The target is a bacterial DUF433 domain-containing protein with this sequence: MRKVSIDQLEPGMVLERPILRGSTVFLGKGVVLGETAISRLRSMEIEHAFVEGSEEQPISRDEAMTLLDERFRNKEDDPLLKHIKNLVREHIAGLYD

The starting design is a 63-residue minibinder with this sequence: SRRREEIEAAKELLEKLRSLVKREVEESPDGGESAEEKERRVQKAFDVLKDIGELLLAIFFRR

Predicted starting complex, target first:
């Protein structure tokens, strides 16, 4: 669950909490936001919405490779572990293509 | 479905890695290494596989 300001909403985000207008549900939990819904939300006096996702920033390719290297620090003298590291590196690189 | 394909690909990778570790145990030459030393190397390798699984999950959910 992520808390996102109304200004940063993008089409395709999915609500984790309903948005109310007074006592009435304006948009329900699980709604996929479109351009029209976002435009209407910006006209309301709402500062934030709660959407699916992590609050942490995305991991970049370079950060992911650094994390892999740290996990194998001082373990590359074992040929099996060195081979394993190379296979994982190829897999991670493919995630960022 | 891209998310599902990536999850399945990660599972396939981890199974391949587990098979590599098992094959090393079964086919490794017994060049003076004790059973205890071999077991320690194997346990270290499986611990590394656990760490890799956690890393892939972190990348997957934060990408």
């Amino acid at each position: 669950m992520r808390k996102v300001s109304i200004d940063q909403l993008e089409p395709g985000m999915v609500l984790e909490r309903p948005i109310l207008r007074g006592s009435t549900v304006f948009l329900g939990k699980g709604v996929v936001l479109g351009e029209t819904a976002i435009s209407r939300l910006r006209s309301m006096e709402i500062e934030h919405a709660f959407v699916e996702g992590s609050e942490e920033q995305p991991i970049s390719r370079d950060e992911a490779m650094t994390l892999l290297d740290e996990r194998f620090r001082n373990k590359e003298d074992d040929p099996l572990l060195k081979h394993i590291k190379n296979l994982v590196r190829e897999h991670i690189a493919g995630l960022y293509d | 479905s891209r998310r599902r394909e990536e999850i399945e690909a990660a599972k396939e990778l981890l199974e391949k890695l587990r098979s590599l570790v098992k094959r090393e145990v079964e086919e490794s030459p017994d060049g003076g290494e004790s059973a205890e030393e071999k077991e320690r190397r194997v346990q270290k390798a499986f611990d590394v596989l656990k760490d890799i699984g956690e890393l892939l999950l972190a990348i997957f959910f934060r990408r």

The site is mostly helical. The binder's first helix lies along target Leu80, His83, Ile84, Leu87, Val88, His91 and Leu95. Its second helix meets target residues including Leu67, Leu68, Arg71, Phe72 and Ile92, and ends beside the target loop around Ile59. All structures and binding outcomes here are computed rather than measured. Each round mutates the best binder so far, called the template, and is compared with it.

Round 1 changes Lys44 to Ser, Ile52 to Leu, Phe61 to Tyr and Arg63 to Lys. With these in place, predicted binding is far weaker than for the template. Leu52 still meets target Phe72 and Val88, Ser44 stays peripheral, and Tyr61 reaches target Ser54. Lys63 loses the arginine's hold on target Leu95 and Tyr96, a plausible but unisolated cause.

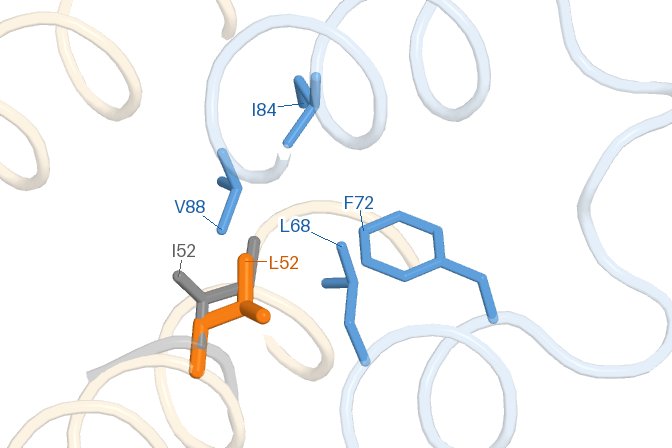
Ile52 to Leu, with the old side chain in gray, the new one in orange, and target Leu68, Phe72, Ile84 and Val88 in blue. In every panel, a dashed line is a polar contact in that particular model; some don't hold up in repeat predictions, and the text doesn't count them.

Round 2 combines Glu6 to Asp, Ala10 to Gly, Leu13 to Glu and Leu20 to Met, which seem to hurt predicted binding badly. The variant cannot be placed reliably. Glu13 would put a charge where leucine lay against target Val88 and His91, and glycine may loosen the helix.

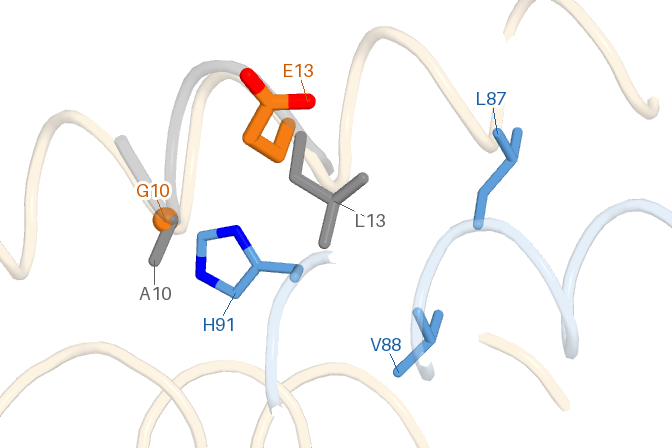
Leu13 to Glu and Ala10 to Gly, overlaid on the earlier pose, with target Leu87, Val88 and His91.

In round 3, the model suggests that Arg63 to Tyr leaves affinity lower than before. Arginine hydrogen-bonds to the backbone of target Leu95 and rests against target Leu95 and Tyr96, whereas tyrosine lies on target Pro58. A long, flexible donor probably suits this spot better than a ring.

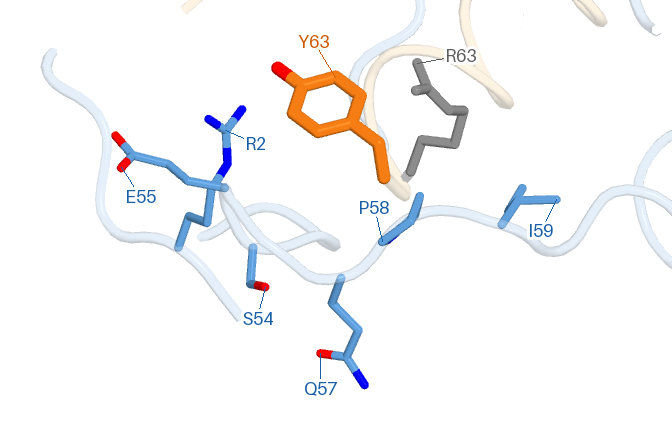
Arg63 to Tyr, overlaid in the new pose, near target Gln57, Pro58 and Ile59.

Round 4 changes Glu6 to Asp, Ala10 to Tyr, Glu24 to Pro and Arg62 to Val. In terms of predicted binding, this is a large step backward, with no dependable pose. Valine cannot reproduce the salt bridge from Arg62 to target Glu56, and proline may distort the first helix beside target Leu80.

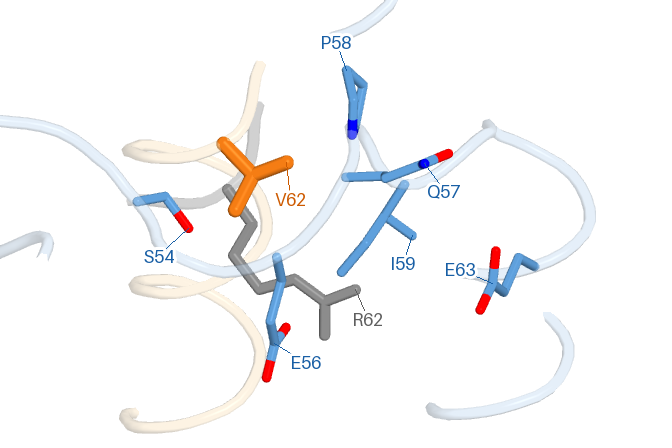
Arg62 to Val beside target Glu56, Gln57, Pro58 and Ile59.

In round 5, Ala45 to Phe is predicted to have essentially no effect. Alanine grazes target Leu80 and Leu81, while the ring settles against both and against target Asp78. The added contact brings no evident benefit, so Ala45 stays.

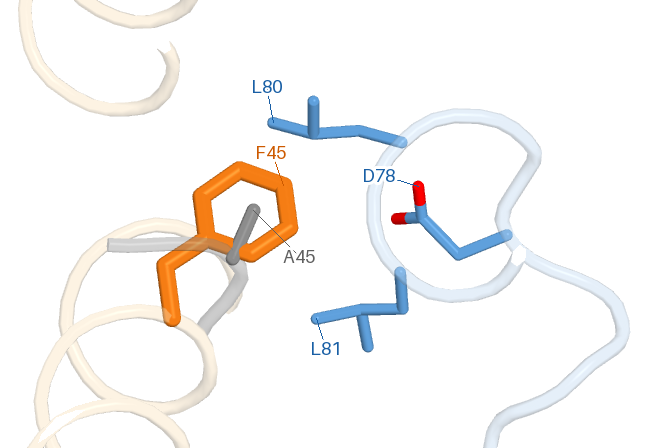
Ala45 to Phe with target Asp78, Leu80 and Leu81.

Round 6 introduces Lys16 to Asn, Glu24 to Met, Arg62 to Tyr and Arg63 to Gln. With these in place, modelled binding is weaker than for the template. Asn16 loses a faint contact with target Leu87, and Met24 adds target His83. Tyr62 and Gln63 both lie on target Pro58, giving up the arginines' salt bridge and hydrogen bonds, which may outweigh the new packing.

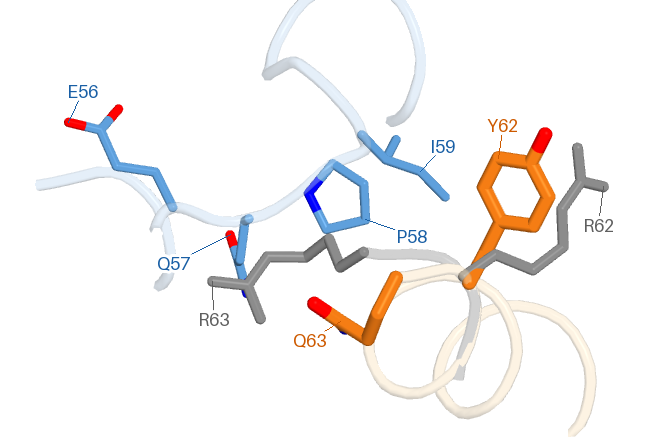
Arg62 to Tyr and Arg63 to Gln, overlaid in the new pose, with target Glu56 through Ile59.

In round 7, Leu55 to Ala seems to hurt predicted binding severely. Leucine sits against target Leu67 and Leu68, and without it no reliable pose emerges. A methyl group is probably too short to cover this hydrophobic patch, suggesting that Leu55 is an anchor.

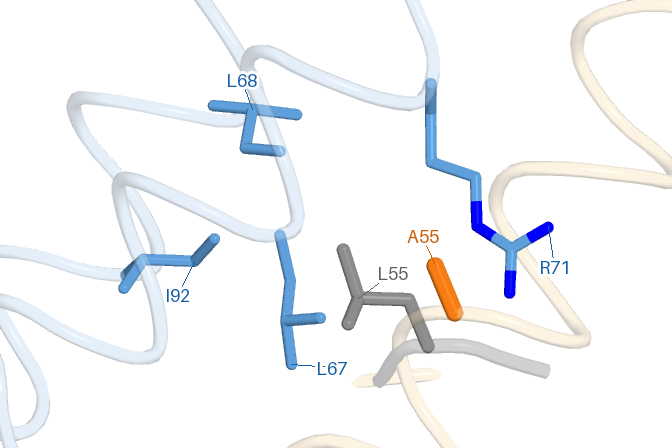
Leu55 to Ala with target Leu67, Leu68, Arg71 and Ile92.

Round 8 changes Glu5 to Leu, Lys44 to Arg, Ile52 to Val and Arg62 to Ser. The model suggests that these leave affinity higher than before, and all four enter the template. Ser62 gives up the salt bridge to target Glu56 but fits against target Pro58 and Ile59, hydrogen-bonding to the latter's backbone. Val52 keeps target Phe72 and Val88, Arg44 makes only light contact, and Leu5 has no steady partner. Elsewhere, binder Val21 gains target Leu80 and binder Leu56 gains target Ile92, while binder Leu13 loses target Val88. No single mutation can be credited.

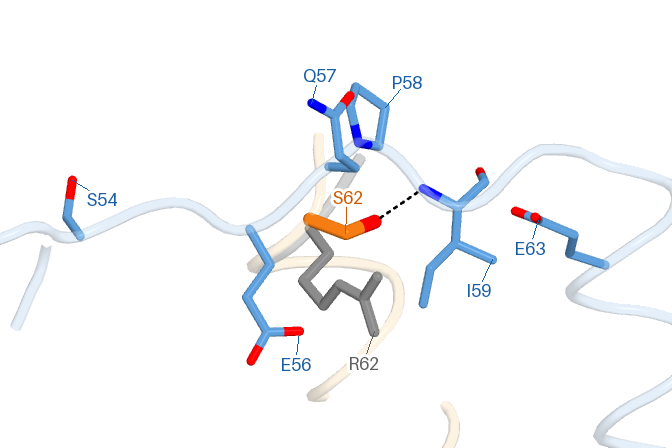
Arg62 to Ser beside target Glu56, Gln57, Pro58 and Ile59.

In round 9, Glu6 to Ile is a step backward in terms of predicted binding. Glutamate lies against target Leu95, whereas isoleucine finds no steady partner, perhaps for lack of reach. Binder Ser62 also loses its hold on the target loop.

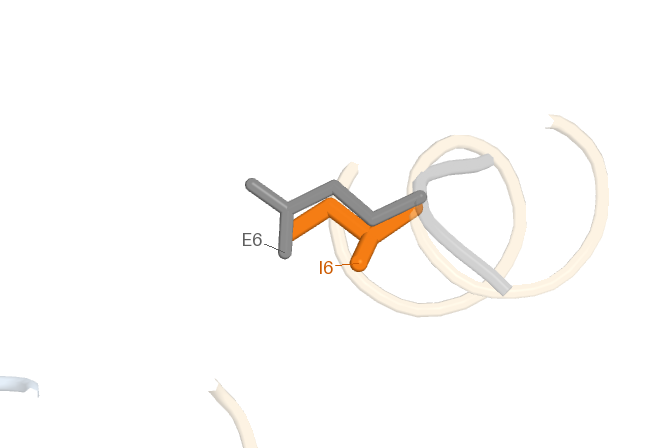
Glu6 to Ile, overlaid in the new pose, with no target residue near enough to draw.

In round 10, Ser62 to Trp is computed to be unfavorable. Tryptophan touches target Ile59 and bonds to it backbone to backbone, but leaves target Pro58, while binder Ile59 loses target Tyr96. The bulky ring may shift this end of the helix.

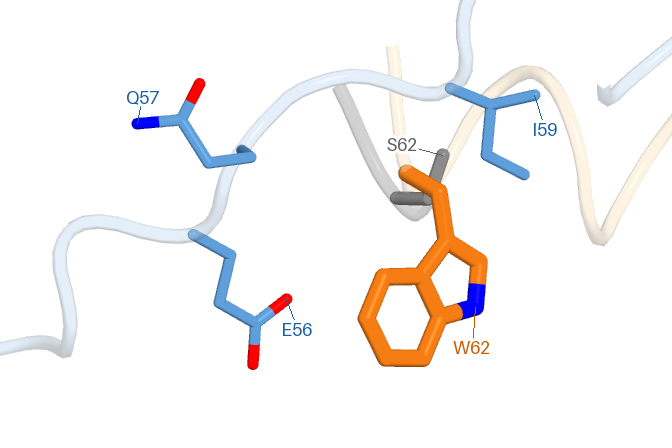
Ser62 to Trp, overlaid in the new pose, with target Glu56, Gln57 and Ile59.

With Leu56 to Glu in place in round 11, predicted binding is far weaker than for the template. Packing against target Ile92 gives way to a hydrogen bond with target His91. That bond probably cannot repay the cost of drawing a carboxylate out of water into a largely nonpolar interface.

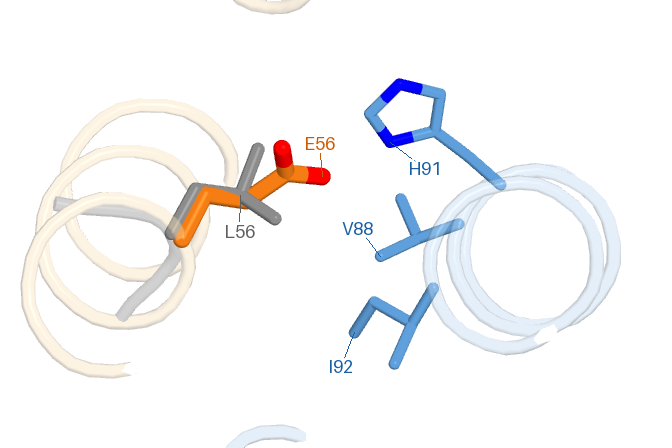
Leu56 to Glu, overlaid in the new pose, with target Val88, His91 and Ile92.

Round 12 combines Glu6 to Ile, Val25 to Met, Glu37 to Asp and Val48 to Met, which seem to hurt predicted binding. Met48 keeps target Phe72, Lys75 and Leu81, while the other new residues have no steady contact. As in round 9, position 6 loses target Leu95 and binder Ser62 loses target Ile59, making Ile6 a likely contributor.

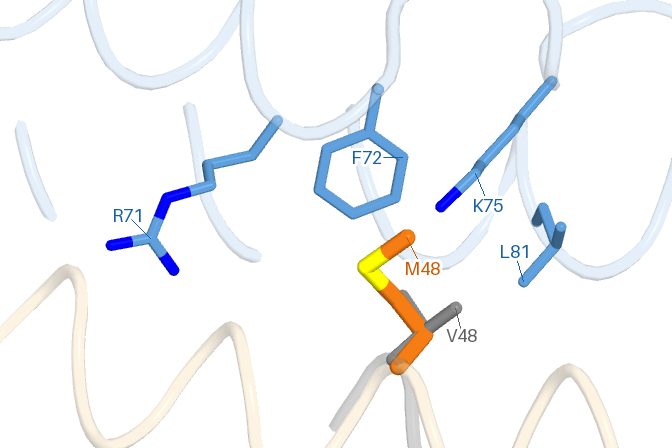
Val48 to Met with target Arg71, Phe72, Lys75 and Leu81.

In round 13, the model suggests that Leu13 to Phe leaves affinity higher than before, and the mutation joins the template. Where leucine meets only target His91, the ring spans target Leu87, Val88 and His91, probably filling this surface more completely. Binder Leu56 also gains target His91, although binder Leu17 loses target Ile84.

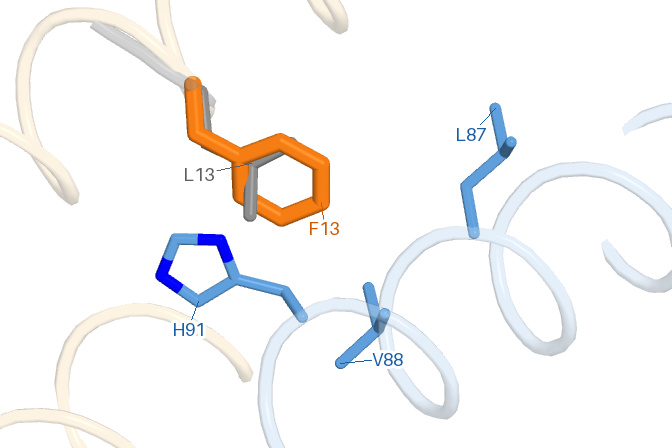
Leu13 to Phe, overlaid in the new pose, with target Leu87, Val88 and His91.

In round 14, Val48 to Met alone is neither a gain nor a loss in predicted binding. Methionine keeps target Phe72 and Leu81 and trades target Lys75 for Arg71. Either hydrophobic side chain appears adequate, and Val48 stays.

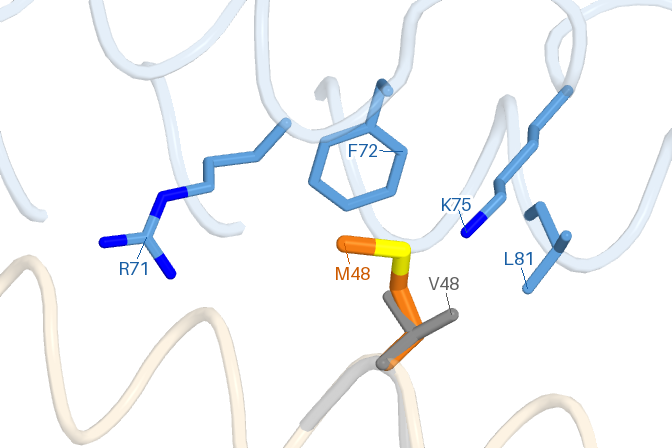
Val48 to Met among target Arg71, Phe72, Lys75 and Leu81.

Round 15 changes Ala9 to Ser, Phe13 to Leu, Leu20 to Val and Arg63 to Gln, a set predicted to be strongly unfavorable. Positions 9 and 20 remain marginal contacts, but Leu13 gives up target Leu87 and Val88, and Gln63 lacks the hydrogen bond to target Leu95. Both losses echo the single mutations at these positions, though their shares cannot be separated.

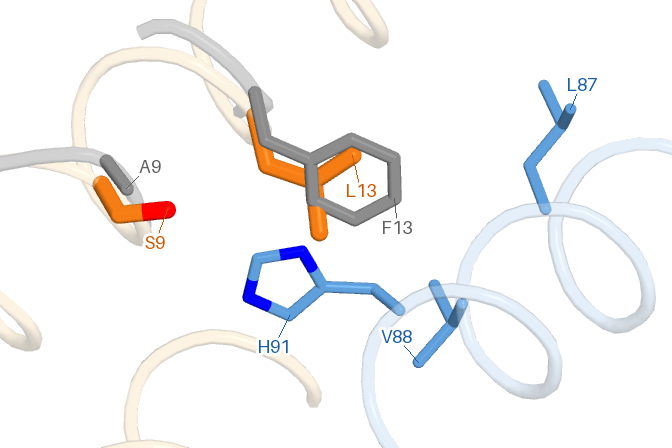
Phe13 to Leu and Ala9 to Ser with target Leu87, Val88 and His91.

Round 16 introduces Leu20 to Lys, Glu54 to Arg, Leu55 to Glu and Arg63 to Ile. With these in place, binding is expected to be far weaker, and the pose is uncertain. Arg54 would replace a salt bridge to target Arg71 with a like charge, and Glu55 would press a carboxylate against target Leu67 and Leu68. Either could be costly.

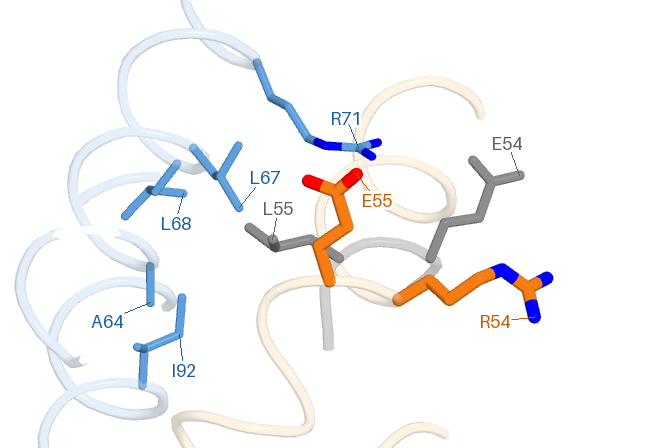
Leu55 to Glu and Glu54 to Arg, overlaid on the earlier pose, near target Leu67, Leu68 and Arg71.

Round 17 combines Arg3 to Glu, Ala9 to Leu, Ala58 to Pro and Phe61 to Met, which seem to hurt predicted binding greatly. Glu3 removes a like charge near target Arg2, yet binder Glu6, Phe13 and Leu56 lose target Leu95, Leu87 and His91, respectively. The mutated residues' own sparse contacts explain little, though proline may disrupt the second helix.

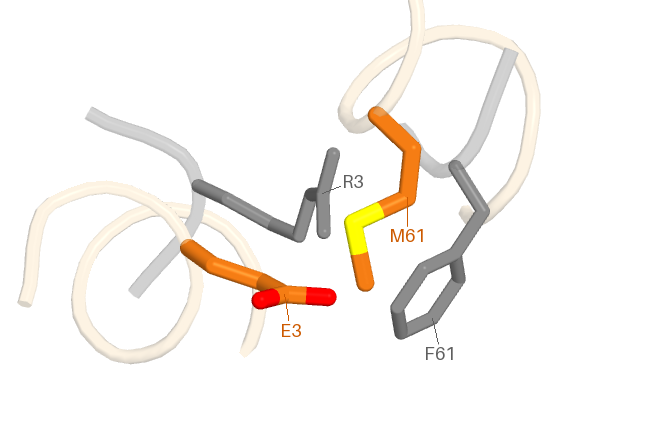
Arg3 to Glu and Phe61 to Met, overlaid in the new pose, with no target residue near enough to draw.

Round 18 changes Glu6 to Asp, Leu20 to Ile, Arg44 to Phe and Ser62 to Ala. The model suggests that these leave affinity lower than before. The shorter Asp6 misses target Leu95, Ile20 remains marginal, and Ala62 loses the hydrogen bond to target Ile59. Phe44 meets target Leu81 but forfeits the salt bridge that Arg44 makes with target Asp78 in this template. Any of these losses may contribute.

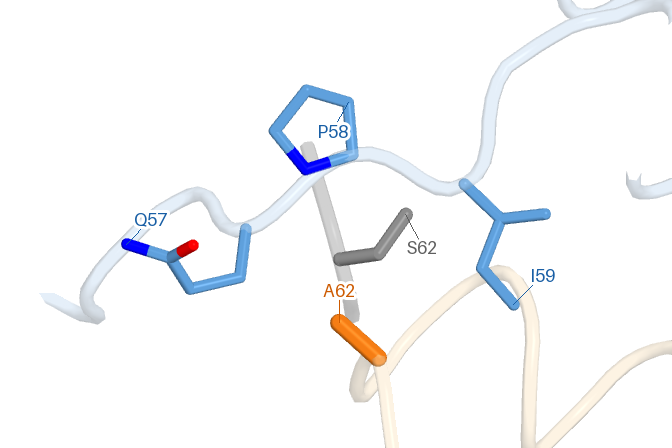
Ser62 to Ala with target Gln57, Pro58 and Ile59.

In round 19, Glu6 to Ile, now alongside Phe13, is again a step backward in predicted binding. Position 6 loses target Leu95, and binder Ser62 releases target Pro58 and Ile59. The repeat suggests that Glu6 helps seat this end of the binder.

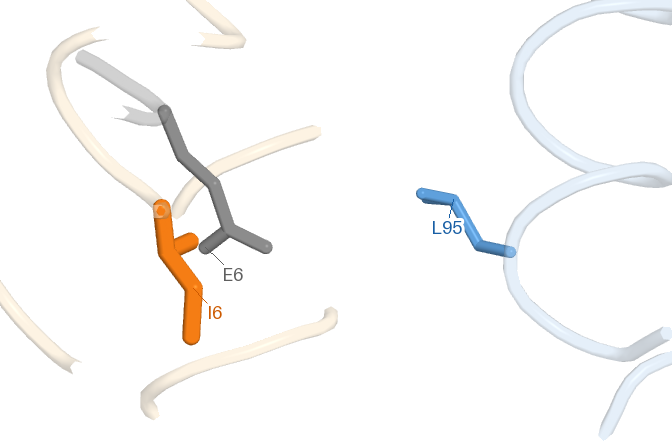
Glu6 to Ile with target Leu95.

The best design overall is the template from round 13, carrying Glu5 to Leu, Leu13 to Phe, Lys44 to Arg, Ile52 to Val and Arg62 to Ser. It is predicted to bind far better than the starting design, with a confidently modelled interface.

Its sequence is: SRRRLEIEAAKEFLEKLRSLVKREVEESPDGGESAEEKERRVQRAFDVLKDVGELLLAIFFSR

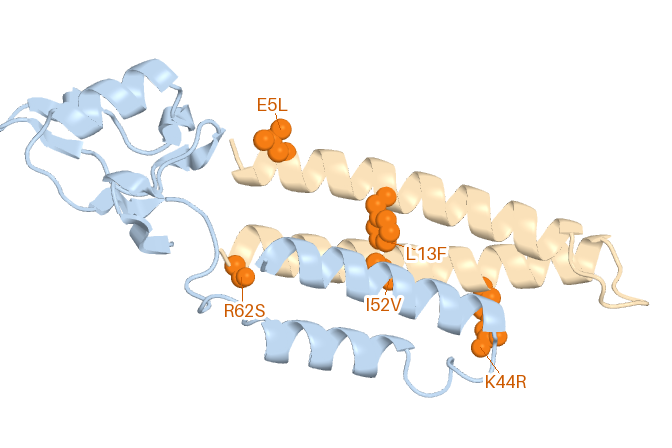
The final complex, with the target in pale blue, the binder in pale orange, and side chains that differ from the start as orange spheres.

Against this target, the predictions favor a hydrophobic face spread over two unbroken helices. The clearest preferences are for an aromatic ring at binder position 13, across target Leu87, Val88 and His91, leucine at 55 against target Leu67 and Leu68, and leucine at 56 against target His91 and Ile92. Binder Val48 and Val52 cover target Phe72, and binder Ile59 reaches target Ile92 and Tyr96. Extra bulk at binder position 45 or 48 brings no predicted gain.

At the rim, the predictions favor binder Glu6 beside target Leu95, a small hydrogen-bonding residue such as Ser62 at the target loop, and Arg63 bonded to the backbone of target Leu95. Binder Arg44 and Glu54 pair with target Asp78 and Arg71, respectively, though neither is tested alone. The predictions argue against shrinking binder Leu55, putting charge into the hydrophobic face, or placing bulky rings at binder positions 62 and 63. Helical prolines and glycine also look risky, although they appear only alongside other mutations.